User: The target is a putative pyridoxamine 5'-phosphate oxidase domain-containing protein from Eubacteriales.

Target sequence: MKLPIFTPMPSETAALLPVWDRAVVQVQDLEGPVTFLCPVVASQNGSSLLLGLTQERTAAGRALVRTLWFDQPVTVWLPGEADWIQMTARAWKCHITGPVFRELLEQARRRDPAADLAVIWELMPTAQSSCSQPPQPVNCPLLREEEVHLELLRPERNGEQ

Starting minibinder, 63 residues: MNLYDLFDLSNEEERELLRKVRRVIFMTERLIKELDKMKDASPKAKEDFVKIFIYQLDKALND

The two are predicted to dock like this:
């Protein structure tokens, strides 16, 4: 695996974060690009992006896993004052426990006490530019449950026989 | 029985363990799909990919 050259997010871009409702993310998937809305927050030191996914078993979650495995770019659009900011980044890791996960969940819950998160994706920026508007996001459908060969853990099977 | 029946959801330590188990399941499902797409690939290509899977899964689980 080759590591891209990362460029820490400029401080003026970090100042636009968090963006809870309007940030747009696009990743390539086998069936074409997947474009979706996602909360975006700056990392504690301000250099990277944190994407808060409420559900991971979606086309977006599937596509993000592939970007991590195959070192593919992720594009994020943040609303700026006059134009949008387009950022290119690479997936670095997922947070599912630990201080990064807990801090972002606490931030989300200060806005909505019922908020929950499935996973937080940390993205390392590689480039930034301005643009007039992002691509239009679409709803990401839930993926069908897939069986895994876990002989000790099986879901209840009504009517299986 | 389902996965959630195996954990005490009022216990935060068990909720964290559940998130780890869910991550393993999801990532393994993705791995199986990718291996199916590369079933005709060389043994070296499959090995390199499985190593990527192991590395990324371990990285997520040791958060």
């Amino acid at each position: 695996m080759k590591l891209p050259i990362f460029t820490p997010m400029p401080s003026e871009t970090a100042a636009l974060l968090p963006v809870w409702d309007r940030a747009v993310v696009q990743v390539q998937d086998l069936e074409g690009p997947v474009t979706f809305l996602c909360p975006v927050v700056a990392s504690q030191n301000g250099s990277s992006l944190l994407l808060g996914l409420t559900q991971e078993r979606t086309a977006a979650g599937r596509a993000l896993v592939r970007t991590l495995w195959f070192d593919q770019p992720v594009t994020v659009w943040l609303p700026g004052e006059a134009d949008w900011i387009q950022m290119t980044a690479r997936a670095w890791k997922c947070h599912i426990t630990g201080p990064v996960f807990r801090e972002l969940l606490e931030q989300a819950r200060r806005r909505d006490p019922a908020a929950d998160l499935a996973v937080i994706w940390e993205l390392m920026p590689t480039a930034q530019s301005s643009c007039s508007q992002p691509p239009q996001p679409v709803n990401c459908p839930l993926l069908r449950e897939e069986e895994v060969h876990l002989e000790l853990l099986r879901p209840e099977r009504n009517g299986e026989q | 029985m389902n996965l959630y029946d195996l954990f005490d959801l009022s216990n935060e330590e068990e909720r964290e363990l559940l998130r780890k188990v869910r991550r393993v399941i999801f990532m393994t499902e993705r791995l199986i799909k990718e291996l199916d797409k590369m079933k005709d690939a060389s043994p070296k290509a499959k090995e390199d990919f499985v190593k990527i899977f192991i590395y990324q899964l371990d990285k997520a689980l040791n958060d």

What does the site look like?

Expert: It combines an exposed hydrophobic patch, formed by target V65, L68, W69 and F70, with a strand running through W92, K93, C94, I96 and T97. Charged target residues, including E56, R57, R62, R66 and R102, accompany these surfaces. The binder lays two helices across the site. All structures and binding outcomes here are computed, and none has been measured.

User: Do the binder swaps E34D and A60I together impair binding?

Expert: Yes, predicted binding is severely impaired. Binder E34, in helix 1, forms a salt bridge with target R66 and rests against W69 and F70. Binder A60, in helix 2, grazes target C94 and I96. The variant cannot be placed reliably. Aspartate may be too short or isoleucine too bulky, but their effects cannot be separated. The start remains the working design.

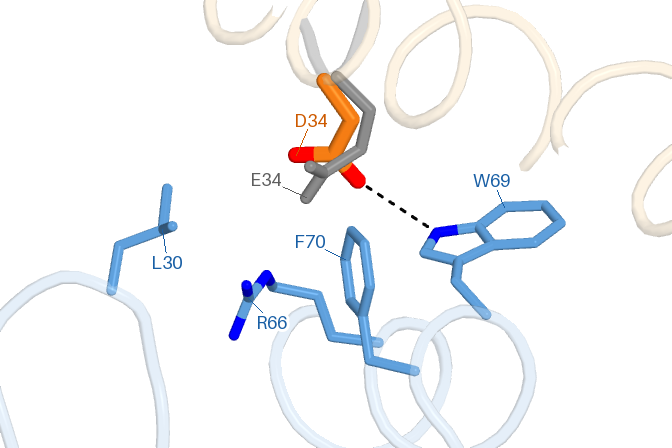
E34D, with the old side chain in gray, the new one in orange, and target L30, R66, W69 and F70 in blue. Throughout, dashed lines are the polar contacts of just the one model drawn; the text follows the consensus of the predictions, so the two can differ.

User: Where does the E29F variant land relative to the working design?

Expert: Far below it in the predictions. Binder E29, in helix 1, pairs with target R57 and touches E146 and V148. With phenylalanine, no dependable binding arrangement emerges. A large, rigid ring may fit poorly beside this target loop.

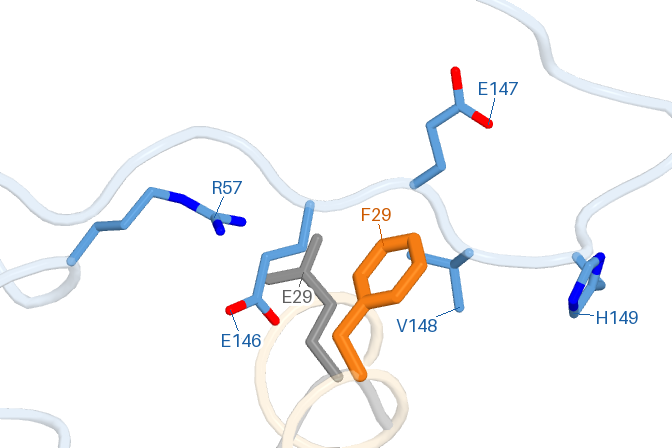
E29F laid onto the earlier design's pose, near target R57, E146 and V148.

User: Describe the change in predicted affinity resulting from Q56H.

Expert: Predicted affinity rises, and Q56H joins the working design. Glutamine and histidine at this helix 2 position both lie against target L68 and W69, so the contacts alone do not explain the gain. A compact, flat ring may suit that surface better than a flexible amide.

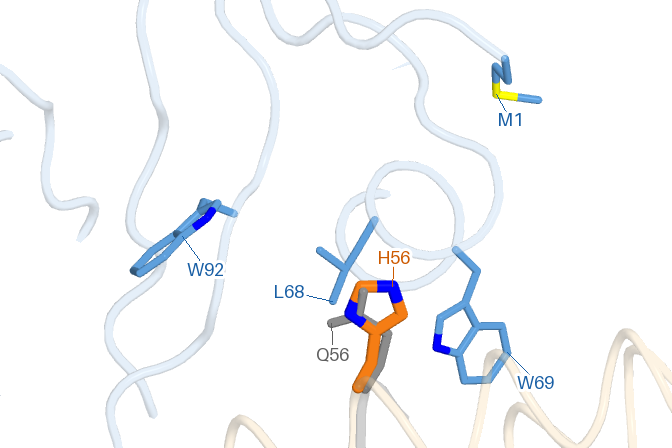
Q56H beside target L68, W69 and W92.

User: Does H56R impair binding?

Expert: Yes, modelled binding suffers greatly, so H56 stays. The histidine sits against target L68 and W69, whereas the arginine variant has no trustworthy placement. A long, charged side chain is plausibly harder to accommodate on this hydrophobic surface than either histidine or glutamine.

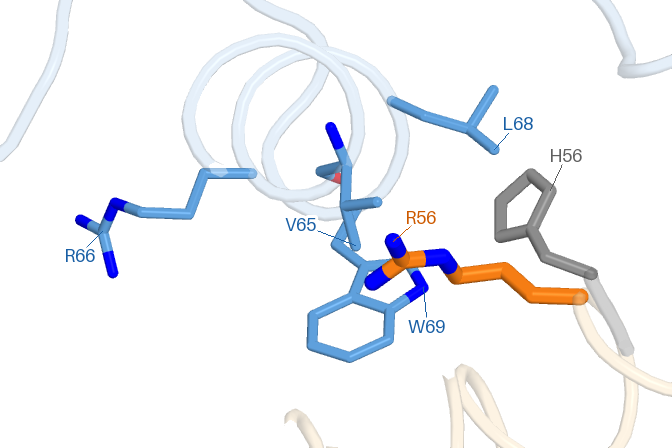
H56R laid onto the earlier design's pose, near target V65, R66, L68 and W69.

User: Where does F26P land relative to the working design?

Expert: It is predicted to fall far below. Binder F26 spans target E56, R57, G61 and V65, and the proline variant cannot be positioned with confidence. Proline removes the broad aromatic surface and lacks the backbone NH needed for regular helical hydrogen bonding, so it may damage both the interface and helix 1.

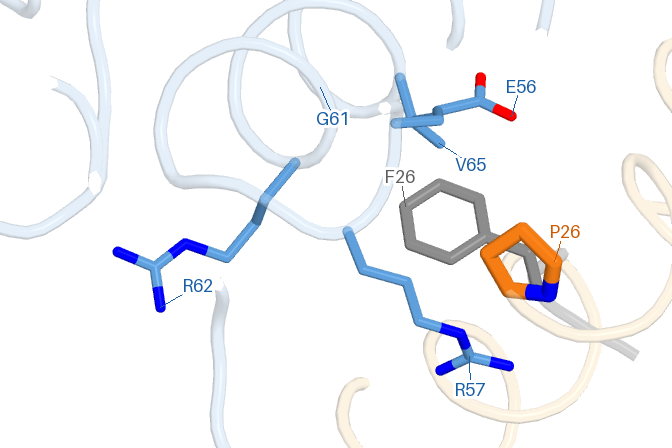
F26P laid onto the earlier design's pose, near target E56, R57, G61 and V65.

User: How does predicted affinity change with F49V and K59A?

Expert: It falls steeply, and neither helix 2 swap is kept. Binder F49 leans on target W69 and F70, while valine only brushes F70. Binder K59 lies along target W92 and K93 and hydrogen-bonds to both, while alanine makes no lasting contact. Binder M27 also loses target V65, and binder E34 loses target W69. Both swaps remove contact surface, so either could be responsible.

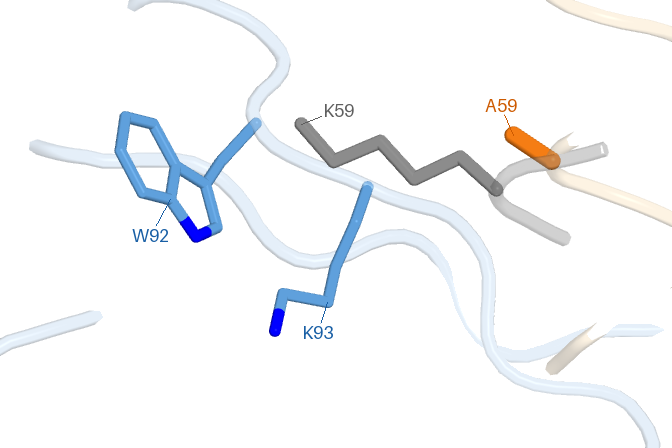
K59A beside target W92 and K93.

User: Does R19H impair binding?

Expert: No, predicted binding is left intact. Binder R19, in helix 1, touches target I96 and F101 and donates a hydrogen bond to the I96 backbone. Histidine retains only the F101 contact, which suggests that the hydrogen bond is dispensable. With no clear gain, the working design keeps R19.

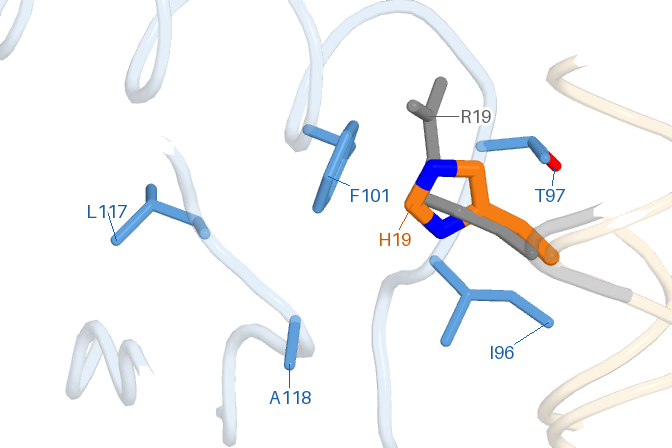
R19H near target I96, T97 and F101.

User: Where does the F53R variant land?

Expert: On par with the working design in the predictions, so F53 stays. Both side chains reach from helix 2 to target W69, and arginine adds a hydrogen bond to its backbone. Among other shifts, binder I52 loses its contact with that tryptophan. The gains and losses may roughly cancel.

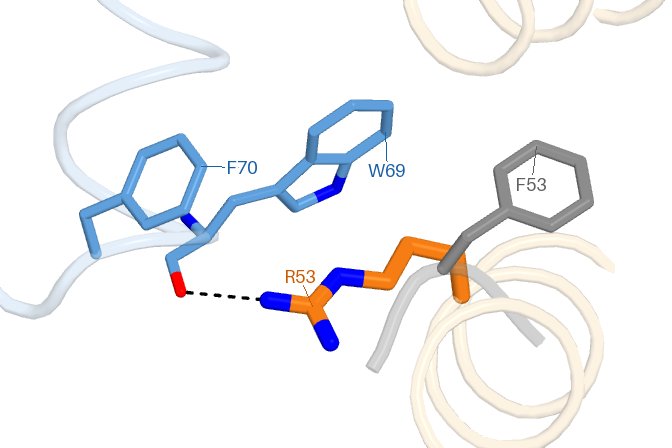
F53R beside target W69 and F70.

User: Describe the change in predicted affinity from F26W with K59Y.

Expert: Predicted affinity drops sharply, and both swaps are set aside. Binder F26 normally fits against target E56, R57, G61 and V65, and binder K59 against target W92 and K93. The variant yields no reliable complex. Tryptophan may be too large for the space beside target G61, though the tyrosine could also contribute.

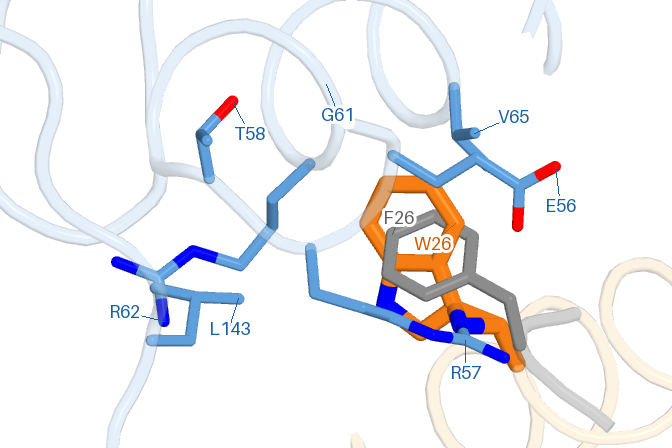
F26W among target E56, R57, G61, R62 and V65.

User: Do E16R and L31K together impair binding?

Expert: Yes, computed binding is much weaker, and neither helix 1 swap is kept. Binder E16 touches target T97 and forms a salt bridge with R102, while binder L31 just reaches target W69. The variant's placement is uncertain. The new arginine could repel target R102, and lysine could disturb hydrophobic packing around binder position 31, but neither effect is isolated.

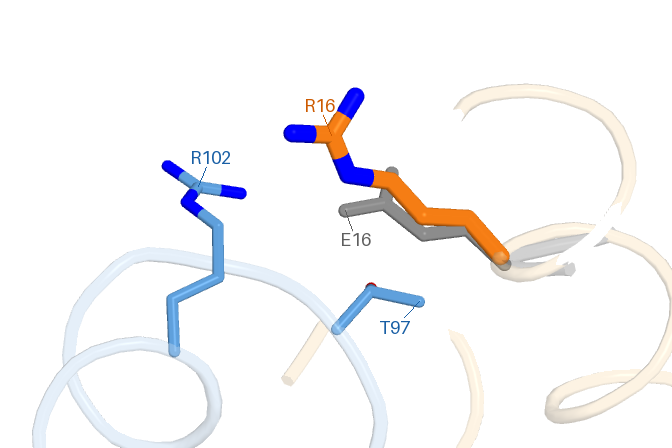
E16R laid onto the earlier design's pose, near target T97 and R102.

User: Where does E16D with K59F land relative to the working design?

Expert: Above it in the predictions, and both swaps are carried forward. Binder D16 preserves the contact with target T97 and the salt bridge to R102. Binder F59 gives up lysine's hydrogen bond to the target W92 backbone, but still lies against W92 and K93 and keeps the backbone hydrogen bond to K93. Meanwhile, binder R19 trades its hydrogen bond to target I96 for a salt bridge with D116. An aromatic ring beside tryptophan is a plausible benefit, although this variant alone cannot assign credit.

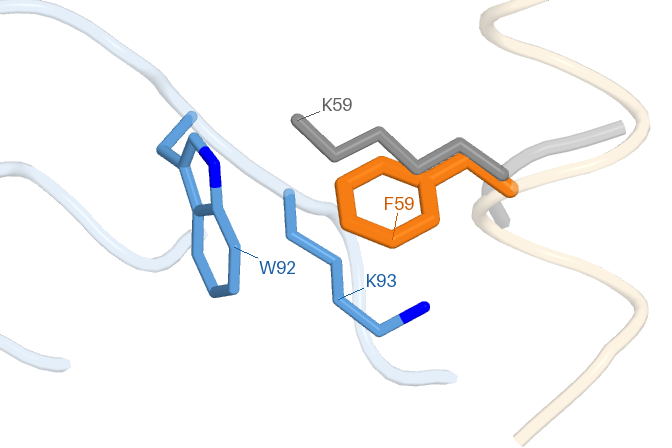
K59F beside target W92 and K93.

User: What happens to predicted affinity with E29Y?

Expert: It falls a long way, so E29 remains. The glutamate pairs with target R57 and touches E146 and V148, whereas the tyrosine variant has no convincing placement. Phenylalanine behaves the same way, which suggests that an aromatic ring is unwelcome here even when it carries a polar hydroxyl.

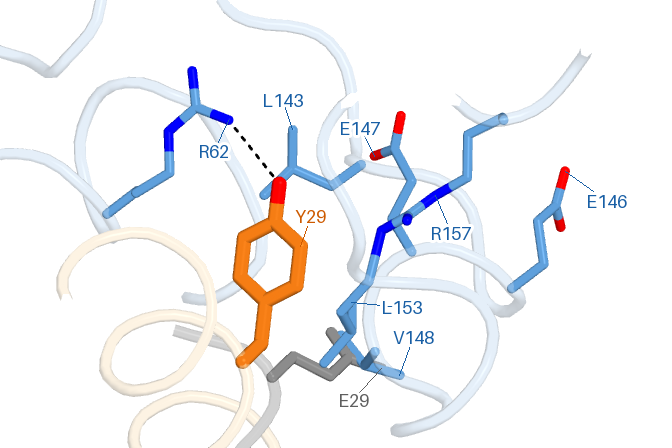
E29Y near target R62, L143, E146, E147 and V148.

User: Does R23W impair binding?

Expert: No, it improves predicted binding and enters the working design. Binder R23, in helix 1, forms a salt bridge with target E56 and touches C94 and I96. Tryptophan loses the charge pairing but still contacts those residues and reaches target V119 and W121 as well. Neighboring binder R22 now makes a salt bridge to target E56 and a hydrogen bond to Q55. The broad indole probably covers the hydrophobic strand surface more fully while its neighbor satisfies the charge.

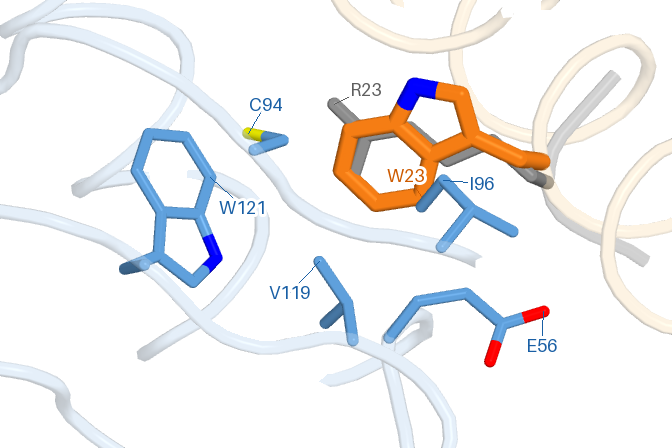
R23W among target E56, C94, I96, V119 and W121.

User: Where does the variant with M1R and E29L land?

Expert: About level in the predictions, leaving the working design unchanged. Binder M1, at the chain's start, skims target R154, and arginine there has no stable partner. Leucine at binder position 29 loses the salt bridge to target R57 and contacts with E147 and V148, only grazing E145. Unless M1R compensates, that bridge seems expendable, pointing to ring bulk as the likelier problem with phenylalanine and tyrosine.

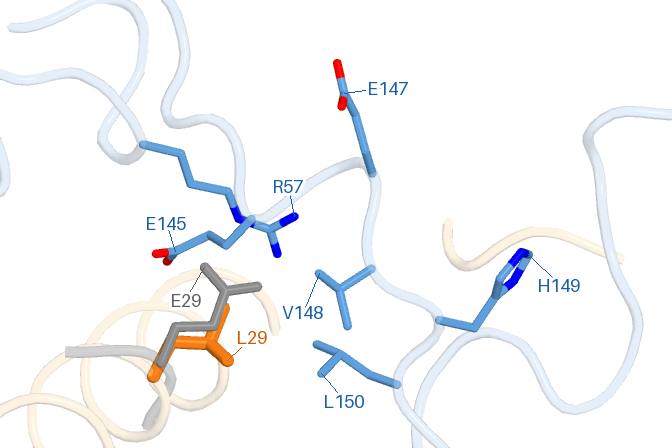
E29L near target R57, E145, E147 and V148.

User: Describe the change in predicted affinity resulting from D63K.

Expert: Predicted affinity holds steady, and D63 stays. This terminal binder residue hydrogen-bonds to the backbone of target G98, whereas lysine rests against target K93. Tolerance of a charge reversal suggests an adaptable chain end that contributes little.

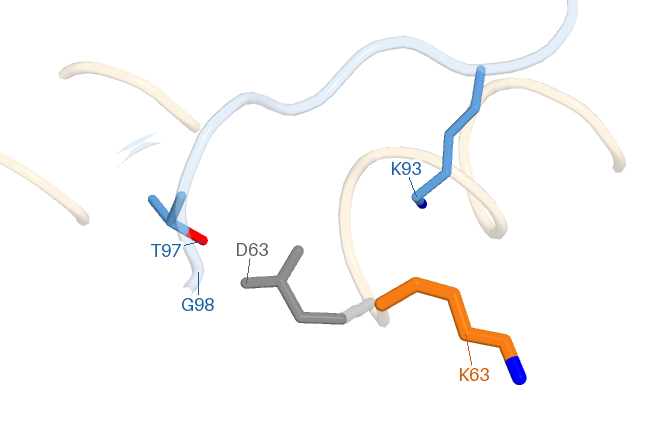
D63K near target K93, T97 and G98.

User: Does I25M impair binding?

Expert: No, modelled binding is about the same, and I25 is retained. The isoleucine, in helix 1, meets target L150, while methionine loses that contact and only brushes target R57. This hydrophobic contact therefore appears to be a minor one.

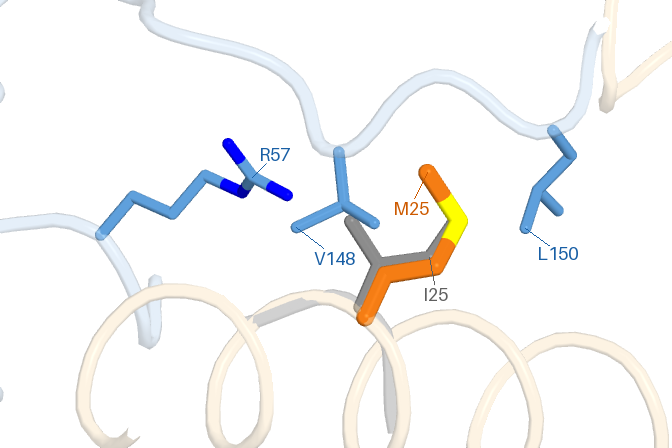
I25M near target R57, V148 and L150.

User: Where does D16E land relative to the working design?

Expert: On par in the predictions, so D16 stays. Either acid touches target T97 and pairs with R102. With glutamate restored, binder R19 regains its hydrogen bond to target I96 and loses its bridge to D116. Since undoing E16D costs nothing evident, K59F is the likelier source of their joint gain.

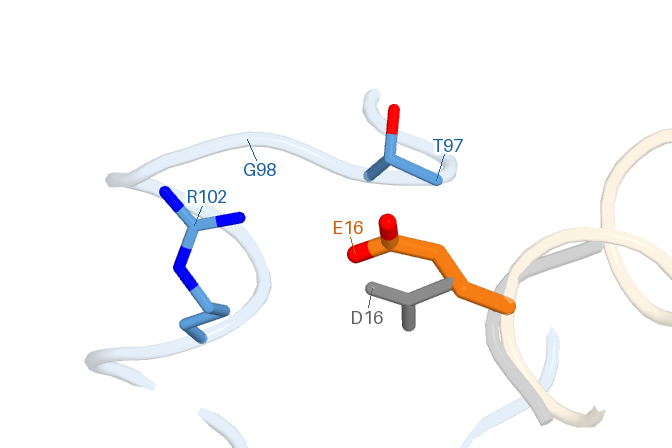
D16E beside target T97, G98 and R102.

User: How does predicted affinity respond to K20R?

Expert: It is essentially unchanged, and K20 remains. Both side chains reach from helix 1 to target T97, with arginine adding a hydrogen bond. Such a bond may bring little net benefit when both partners could otherwise bond to water.

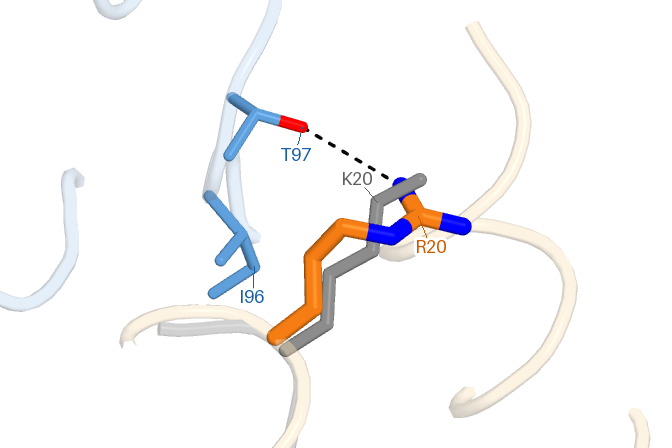
K20R beside target I96 and T97.

User: Does R30H impair binding?

Expert: Yes, predicted binding weakens, so R30 stays. Both side chains extend from helix 1 to target R62, V65 and W69. Histidine even removes a close approach of like charges at target R62, so the contacts do not readily explain the loss. Arginine's longer chain may cover the patch better.

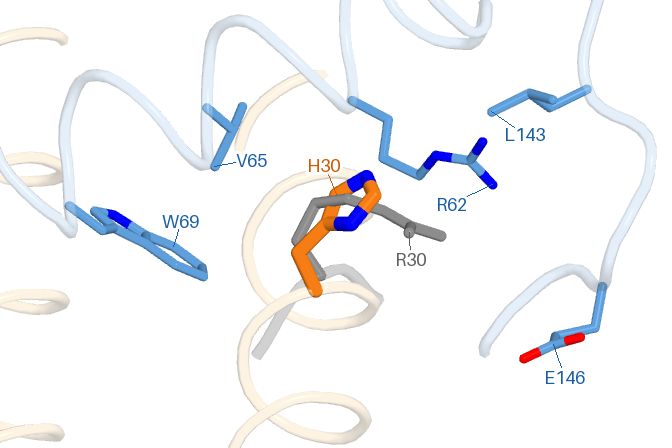
R30H near target R62, V65 and W69.

User: Which design ranks highest overall?

Expert: The one carrying E16D, R23W, Q56H and K59F. Its predicted binding is far better than the start's, and its interface is modelled with confidence.

Its sequence: MNLYDLFDLSNEEERDLLRKVRWVIFMTERLIKELDKMKDASPKAKEDFVKIFIYHLDFALND

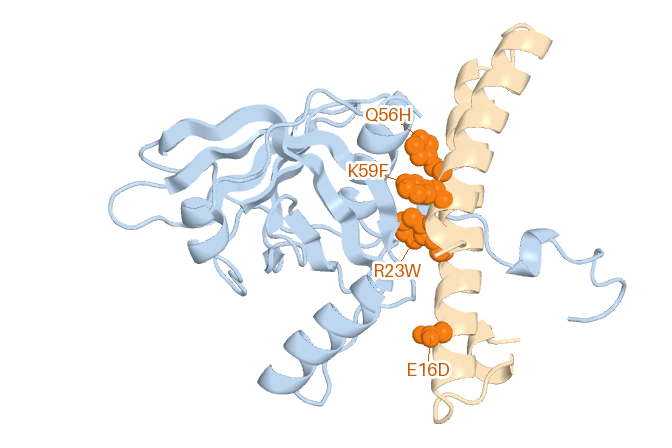
The whole final complex, with the target in pale blue, the binder in pale orange, and side chains that differ from the start as orange spheres.

User: What does this target want from a binder?

Expert: The predictions favor rings matched to particular surfaces. Binder position 23 suits a tryptophan that reaches target C94, I96, V119 and W121, with binder R22 pairing with target E56. Position 56 suits a compact histidine against target L68 and W69, and position 59 appears to suit phenylalanine beside target W92 and K93.

Around these, the favored design keeps binder F26 over target G61 and V65, and surrounds target W69 with the binder's hydrophobic M27, F49, I52 and F53 and its long R30. It also retains binder E34 opposite target R66, and either acid at position 16 opposite target R102. Binder positions 19, 20, 25, 53 and 63 tolerate the swaps tried, and an extra hydrogen bond does not assure a predicted gain.

The predictions argue against aromatic rings at binder position 29, proline at 26, arginine at 56 and histidine at 30. They also disfavor E34D with A60I, F49V with K59A, F26W with K59Y, and E16R with L31K, although the responsible swap within each pair remains unresolved.